# Mutating a minibinder against a metal-dependent transcriptional regulator

The target is a metal-dependent transcriptional regulator from Eubacteriales, possibly a single domain of it.

Target sequence: MNQADKRYLEAIYIISMRHEHTRAVDIAKKVKVTRASVSRAIKRLEEQKLICVENKSITLTKIGLEKARKVYYKQVLLEHFFAKVINVSEEVAQKDAEGIKHYISDEVCLNIQKFLLDW

Starting binder sequence: RRRERLLEFFRFFRRHFRRRMGGSPPFEFTDEDEEDFLELAAEFIALFFGEDMRDEYLELVREALA

Predicted starting complex, target first:
């Protein structure tokens, strides 16, 4: 799954937290891209079986939800680490975590989490 | 000390979750909000600690919600 697909999947997850159904227009507004770009991303995500589309309503599959939640967990973990261990402001912690969450490896996050328990 | 670190983390996680639900402070967690957070926390525990730790660490999550 490429970086752009990760951002679309996360957007679908965030929108779904507040609504029962997600539409392509909602994704386009959230990510600030064209409807054409969203349409192409929806096809890729559906081909990967990460979403289902029915009557223009977009939902996450079980696998899609797991992948989207992992990105969210990385953000929570990174914000906590930056604020508590590195001791930067909450604003800086949020901004920097948002900047790296799609790039940082599972291995680094796992070891950060273990460090947070014993530090 | 590990217990205290887990509680600190889950309290932070709860606050972050509240922010994602939207709205301005002060907030009240509904019973539905609490169940939603418990589900997310259980998945986090399974992912980062393993399914075997789920029940034990969920008790800490419930304490963090109190």
């Amino acid at each position: 799954m490429n970086q752009a697909d990760k951002r679309y999947l996360e957007a679908i997850y965030i929108i779904s937290m507040r609504h029962e159904h997600t539409r392509a227009v909602d994704i386009a507004k959230k990510v600030k891209v064209t409807r054409a770009s969203v349409s192409r991303a929806i096809k890729r995500l559906e081909e990967q079986k990460l979403i289902c589309v029915e009557n223009k309503s977009i939902t996450l599959t079980k696998i899609g939800l797991e992948k989207a939640r992992k990105v969210y967990y990385k953000q929570v973990l990174l914000e906590h680490f930056f604020a508590k261990v590195i001791n930067v402001s909450e604003e800086v912690a949020q901004k920097d975590a948002e900047g790296i969450k799609h790039y940082i490896s599972d291995e680094v996050c796992l070891n950060i989490q273990k460090f947070l328990l014993d530090w | 000390r590990r217990r205290e670190r887990l509680l600190e983390f889950f309290r932070f996680f709860r606050r972050h979750f509240r922010r994602r639900m939207g709205g301005s402070p002060p907030f009240e967690f509904t019973d539905e909000d609490e169940e939603d957070f418990l589900e997310l926390a259980a998945e986090f525990i399974a992912l980062f600690f393993g399914e075997d730790m789920r029940d034990e660490y969920l008790e800490l999550v419930r304490e963090a919600l109190a």

All structures and outcomes described here are computed predictions, and none has been measured in an experiment.

## Step 1: Mutations to Val6, Ile12 and Trp15

In the binder's first helix, Leu6 touches target Leu117, Phe12 covers target Val76, Glu79 and His80, and Arg15 forms a salt bridge with target Glu90. What happens with valine in place of Leu6, isoleucine in place of Phe12 and tryptophan in place of Arg15?

Prediction: The modelled interface deteriorates sharply, so the starting design remains the incumbent, the best so far. The variant cannot be placed reliably on the target. Two β-branched residues may strain the helix, and tryptophan cannot form the salt bridge, but these effects cannot be separated.

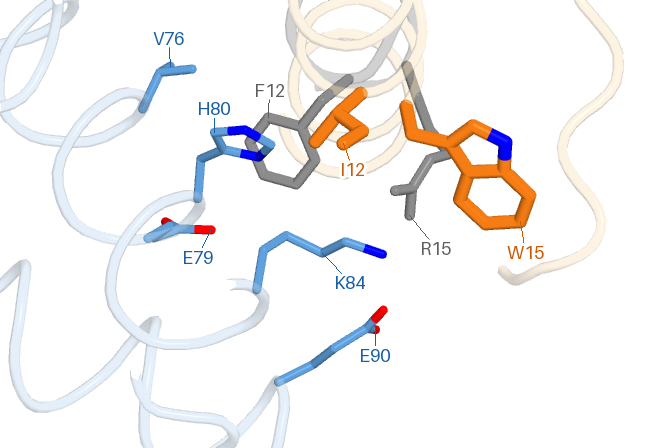
Isoleucine in place of Phe12 and tryptophan in place of Arg15, with old side chains gray, new ones orange and target Val76, Glu79, His80 and Glu90 blue. Only one of the repeated predictions is pictured each time, with dashes for its possible hydrogen bonds; the discussion ignores those that don't recur across predictions.

## Step 2: Mutation to Leu44

Phe44, in the binder's second helix, rests against target Tyr73. How does leucine in place of Phe44 fare?

Prediction: It comes out behind the incumbent. Leucine still reaches Tyr73, so the contacts alone do not explain the loss.

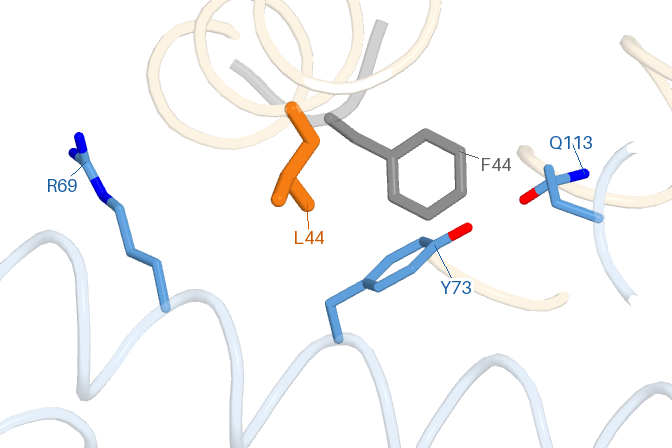
Leucine in place of Phe44, with target Arg69, Tyr73 and Gln113.

## Step 3: Mutations to Ala12, Lys15 and Asp20

Binder Phe12 and Arg15 have the partners seen in step 1. Binder Arg20 touches target Tyr72, hydrogen-bonds to Gln75 and lies near the like-charged Lys101. What follows from alanine in place of Phe12, lysine in place of Arg15 and aspartate in place of Arg20?

Prediction: The effect is about neutral, and the incumbent stays. Ala12 touches only target His80, Lys15 keeps the salt bridge, and Asp20 hydrogen-bonds to target Arg18 and Tyr72. Binder His16 and Phe17 lose their hydrogen bonds to Tyr72, so gains and losses may cancel.

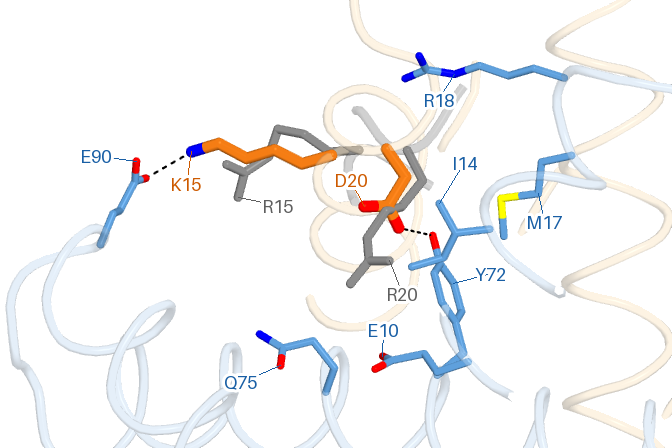
Aspartate in place of Arg20 and lysine in place of Arg15, with target Arg18, Tyr72 and Glu90.

## Step 4: Mutations to Lys44 and Met47

Binder Phe44 and Leu47 both lean on target Tyr73. What about lysine in place of Phe44 with methionine in place of Leu47?

Prediction: The pair comes out behind, with no dependable bound arrangement. Burying lysine's charge may be costly, although methionine could contribute too.

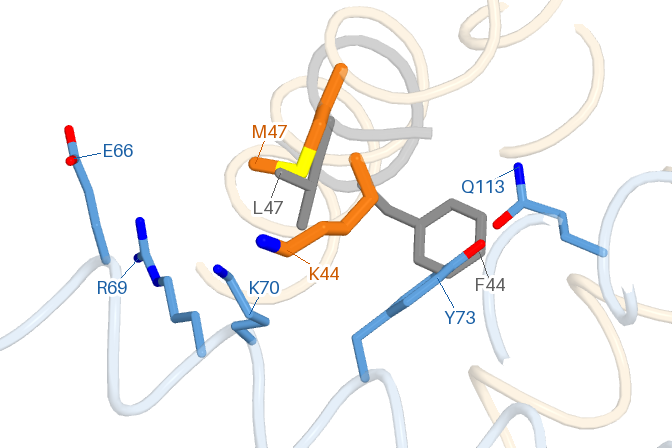
Lysine in place of Phe44 and methionine in place of Leu47, with target Arg69, Lys70 and Tyr73.

## Step 5: Mutations to Gln5 and Pro13

In the first helix, Arg5 lies against target Leu117 and Trp119, hydrogen-bonding to the latter's backbone. Binder Phe13 nestles among target Tyr72, Tyr73 and Val76. What do glutamine in place of Arg5 and proline in place of Phe13 do?

Prediction: The variant is predicted to bind far more weakly, and its position is uncertain. Proline is the likelier cause, since it lacks the backbone NH that helical hydrogen bonding needs.

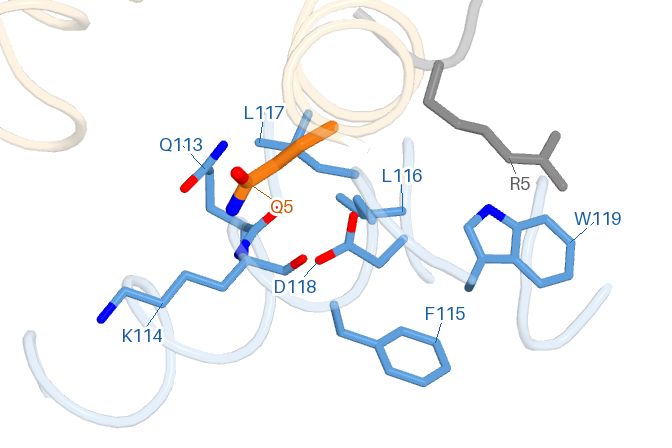
Glutamine in place of Arg5, overlaid on the incumbent's pose, with target Leu117 and Trp119.

## Step 6: Mutations to His12 and Trp39

Binder Phe12 covers target Val76, Glu79 and His80, whereas Glu39, in the second helix, only grazes target Arg69. How do histidine in place of Phe12 and tryptophan in place of Glu39 compare?

Prediction: Their predicted effect is negative, and no trustworthy complex emerges. A more polar ring at 12 or added bulk at 39 could be responsible.

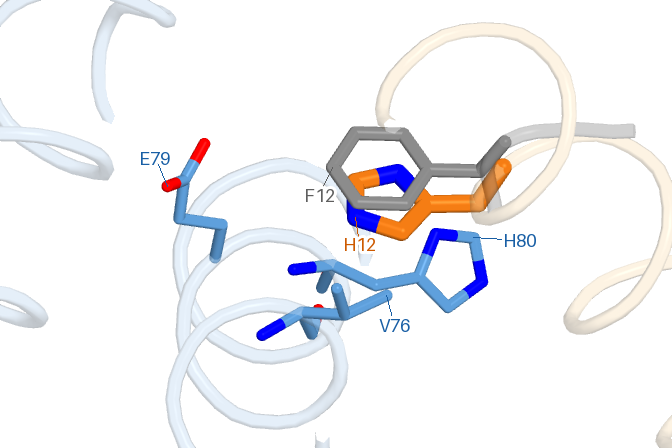
Histidine in place of Phe12, overlaid on the incumbent's pose, with target Val76, Glu79 and His80.

## Step 7: Mutation to Ile21

Met21, late in the binder's first helix, makes a backbone hydrogen bond to target Arg18. What comes of isoleucine in place of Met21?

Prediction: The modelled interface improves, and this variant becomes the incumbent. The same hydrogen bond persists, so the contacts offer no clear reason.

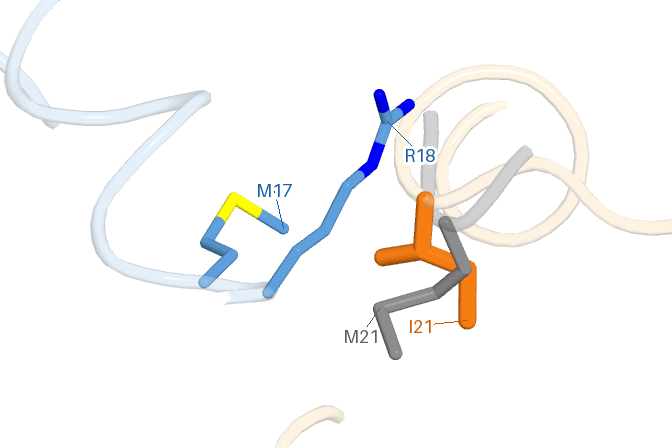
Isoleucine in place of Met21, with target Met17 and Arg18.

## Step 8: Mutation to Asp20

Binder Arg20 now contacts target Arg18, Tyr72 and Gln75, and still sits near the positive Lys101. What does aspartate in place of Arg20 do alone?

Prediction: This design is predicted to bind more weakly than the incumbent. Asp20 trades the Gln75 hydrogen bond for one to Tyr72, while binder His16 and Phe17 again lose theirs to that tyrosine. Here the disruption may outweigh any relief of charge repulsion.

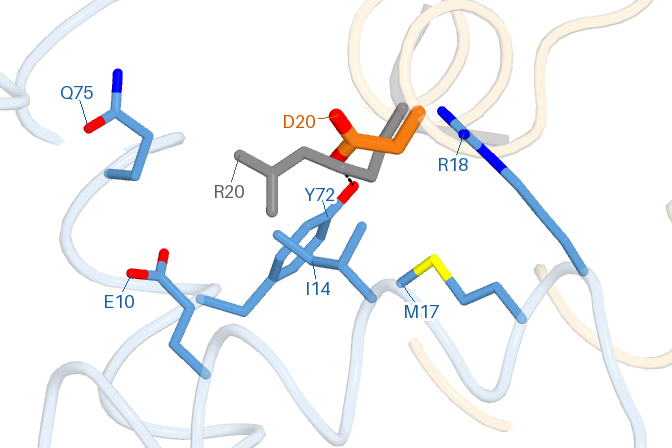
Aspartate in place of Arg20, with target Arg18, Tyr72 and Gln75.

## Step 9: Mutation to Pro13

Binder Phe13 still contacts target Tyr72, Tyr73 and Val76. What happens when proline in place of Phe13 is the only mutation?

Prediction: It comes out far behind, without a convincing placement. Proline alone suffices for a loss like that of step 5, probably by distorting the helix while removing a central ring.

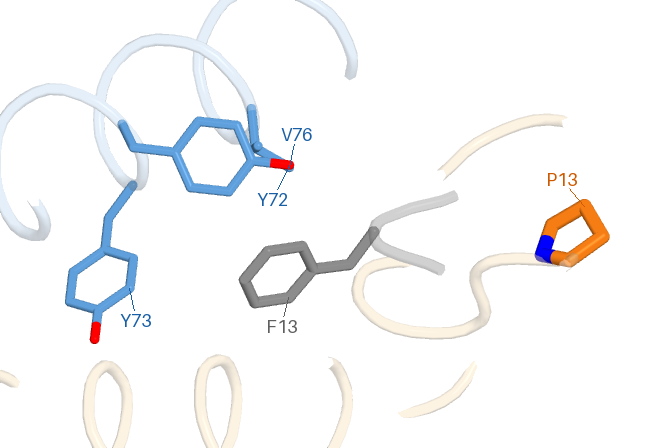
Proline in place of Phe13, overlaid on the incumbent's pose, with target Tyr72, Tyr73 and Val76.

## Step 10: Mutations to Lys5 and Ile44

Binder Arg5 touches target Leu117 and Trp119 near the like-charged Lys84. Binder Phe44 meets target Tyr73 through packing and a backbone hydrogen bond. What results from lysine in place of Arg5 and isoleucine in place of Phe44?

Prediction: The predicted effect is positive, and both mutations join the incumbent. Lys5 keeps the Leu117 contact and the hydrogen bond to Trp119 without approaching Lys84. Ile44 loses the backbone bond but still touches Tyr73, which binder Phe9 now reaches too. Less repulsion or repacking around Tyr73 may help, but neither mutation is tested alone.

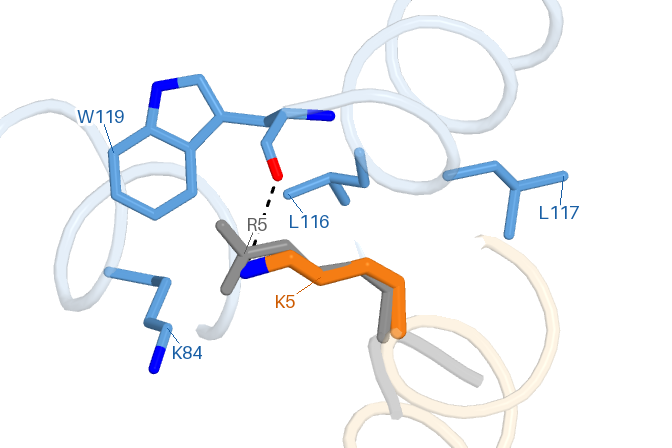
Lysine in place of Arg5, with target Lys84, Leu117 and Trp119.

## Step 11: Mutation to Glu42

Ala42, in the binder's second helix, has no lasting partner on the target. What does glutamate in place of Ala42 bring?

Prediction: The two designs come out about level, and alanine stays. Binder Lys5 gains packing against target Trp119, but Glu42 finds no partner, which probably explains the indifference.

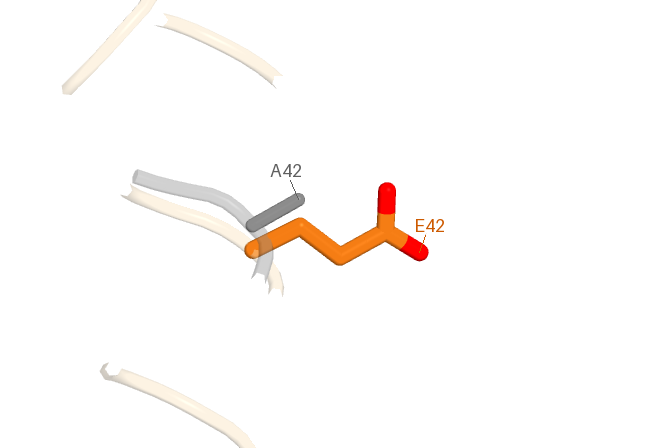
Glutamate in place of Ala42, with no target residue near enough to draw.

## Step 12: Mutations to Asn16, Gln36 and Phe43

Binder His16 hydrogen-bonds to target Tyr72 and Glu79 and presses against Tyr72 and Val76. In the second helix, Asp36 hydrogen-bonds to target His19, and Glu43 pairs with target Arg69 beside the like-charged Glu66. What about asparagine in place of His16, glutamine in place of Asp36 and phenylalanine in place of Glu43?

Prediction: The modelled interface deteriorates greatly. Asn16 keeps both hydrogen bonds but stops packing against Tyr72. Gln36 touches target Met17, and Phe43 lies along target Glu66 and Arg69. The missing histidine ring may matter, though this step alone cannot assign the blame.

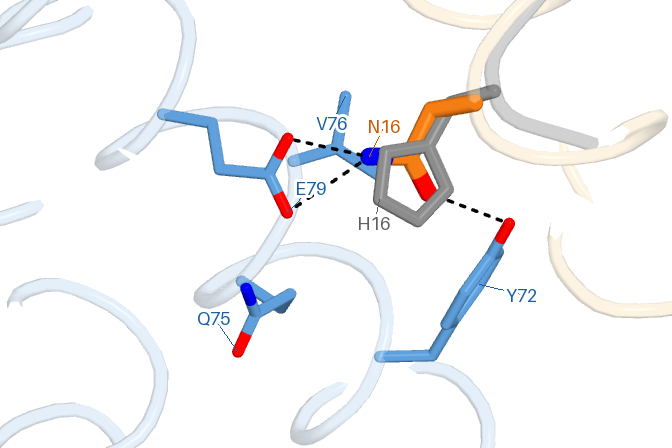
Asparagine in place of His16, with target Tyr72, Val76 and Glu79.

## Step 13: Mutations to His2 and Phe47

Binder Arg2 touches target Leu117 and forms a salt bridge with Asp118, while binder Leu47 now rests on target Glu66. How do histidine in place of Arg2 and phenylalanine in place of Leu47 fare?

Prediction: They come out behind the incumbent. His2 keeps only Leu117, and Phe47 shifts to target Lys70 and Asp106. Either the lost salt bridge or a large ring among charged neighbours could be the cost.

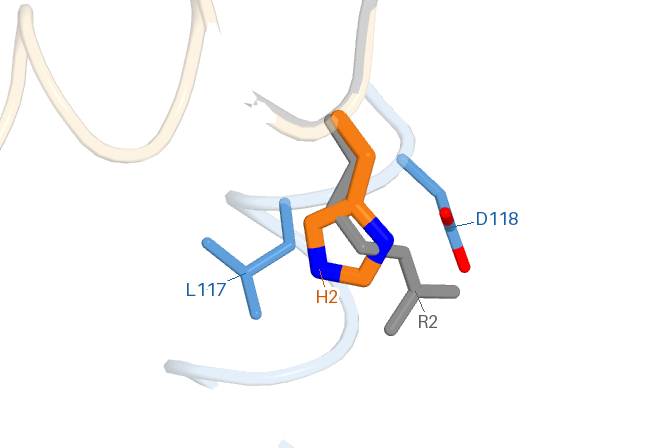
Histidine in place of Arg2, with target Leu117 and Asp118.

## Step 14: Mutations to Ala12, Asp20 and Gln33

Binder Phe12 still covers target Val76, Glu79 and His80. Binder Arg20 now lies against target Ile14 and Met17, and second-helix Asp33 brushes target His19. What follows from alanine in place of Phe12, aspartate in place of Arg20 and glutamine in place of Asp33?

Prediction: Predicted binding is essentially unchanged, so none is kept. Ala12 and Asp20 repeat their contacts from step 3, and Gln33 has no steady partner. Asp20 is tolerated both times Ala12 accompanies it, which suggests compensation without establishing it.

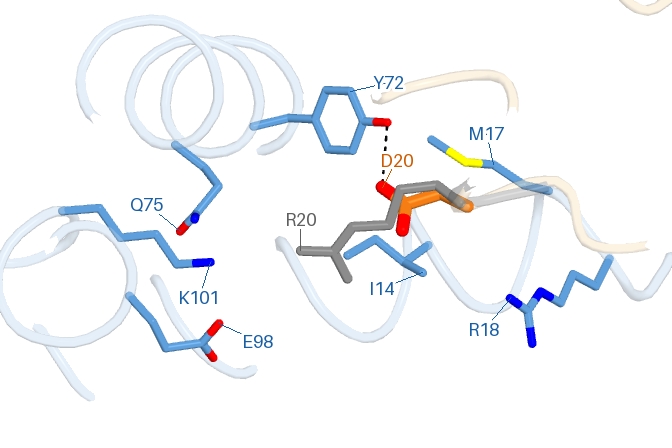
Aspartate in place of Arg20, with target Ile14, Met17, Arg18 and Tyr72.

## Step 15: Mutations to Gln36, Asp39 and Phe43

Binder Asp36 hydrogen-bonds to target His19. Binder Glu39 and Glu43 both form salt bridges with target Arg69, and Glu43 abuts target Glu66. What happens with glutamine in place of Asp36, aspartate in place of Glu39 and phenylalanine in place of Glu43?

Prediction: This design is predicted to bind more tightly and becomes the incumbent. Gln36 meets target Met17, Asp39 only skims Arg69, and Phe43 covers Glu66 and Arg69. Added packing and less acid-to-acid repulsion may outweigh the lost salt bridges. Step 12 shares Gln36 and Phe43, which points to Asn16 as the problem there, although Asp39 also differs.

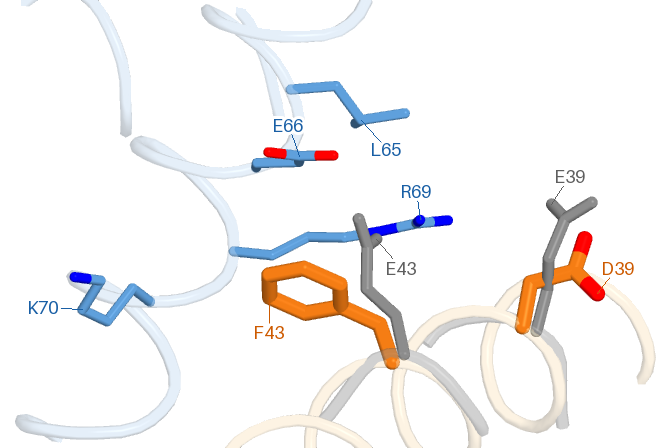
Phenylalanine in place of Glu43 and aspartate in place of Glu39, with target Glu66 and Arg69.

## Step 16: Mutation to Tyr17

Phe17, in the binder's first helix, touches target Met17 and Tyr72, with a backbone hydrogen bond to the latter. What does tyrosine in place of Phe17 do?

Prediction: The predicted effect is negative. The hydrogen bond survives, but packing against Tyr72 is lost, and binder Gln36 leaves target Met17. The added hydroxyl probably fits this spot poorly.

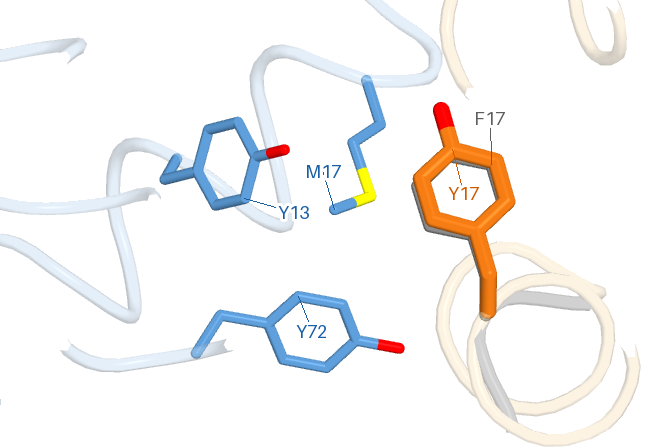
Tyrosine in place of Phe17, with target Tyr13, Met17 and Tyr72.

## What does this target want from a binder?

The best design is that of step 15, which comes out far ahead of the start in the prediction and has a confidently modelled interface. It carries Lys5, Ile21, Gln36, Asp39, Phe43 and Ile44.

Final binder sequence: RRREKLLEFFRFFRRHFRRRIGGSPPFEFTDEDEEQFLDLAAFIIALFFGEDMRDEYLELVREALA

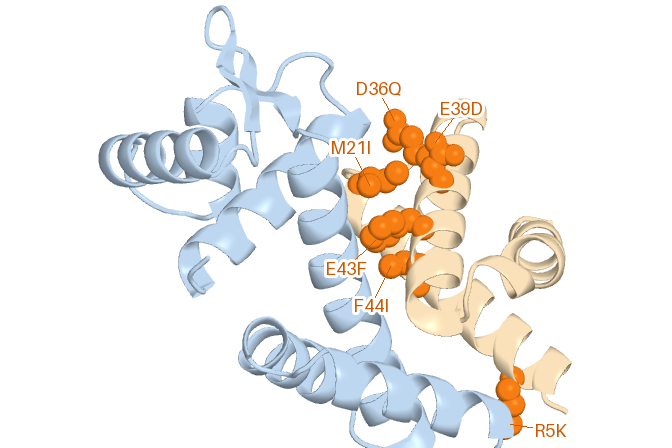
The final complex, with the target pale blue, the binder pale orange and side chains that differ from the start as orange spheres.

The predictions favor an unbroken first helix that presents Phe9, Phe13, His16 and Phe17 to the target surface around Tyr72, Tyr73 and Val76. Position 16 appears to need a ring as well as hydrogen bonds, and position 17 prefers phenylalanine to tyrosine. Binder Phe12 extends this patch, though alanine is tolerated in some combinations. At one end of the helix, Arg2, Lys5 and Leu6 gather around target Leu117. At the other, isoleucine is favored over methionine at 21.

On the second helix, the favored combinations put hydrophobic side chains at 43, against target Glu66 and Arg69, and at 44, against target Tyr73. Both arrive with other mutations, and leucine's setback at 44 suggests that hydrophobicity alone is insufficient.

The predictions argue against proline at 13 and a lone aspartate at 20. Less certainly, because they appear only in combinations, asparagine at 16, lysine at 44 and histidine at 2 are also disfavored.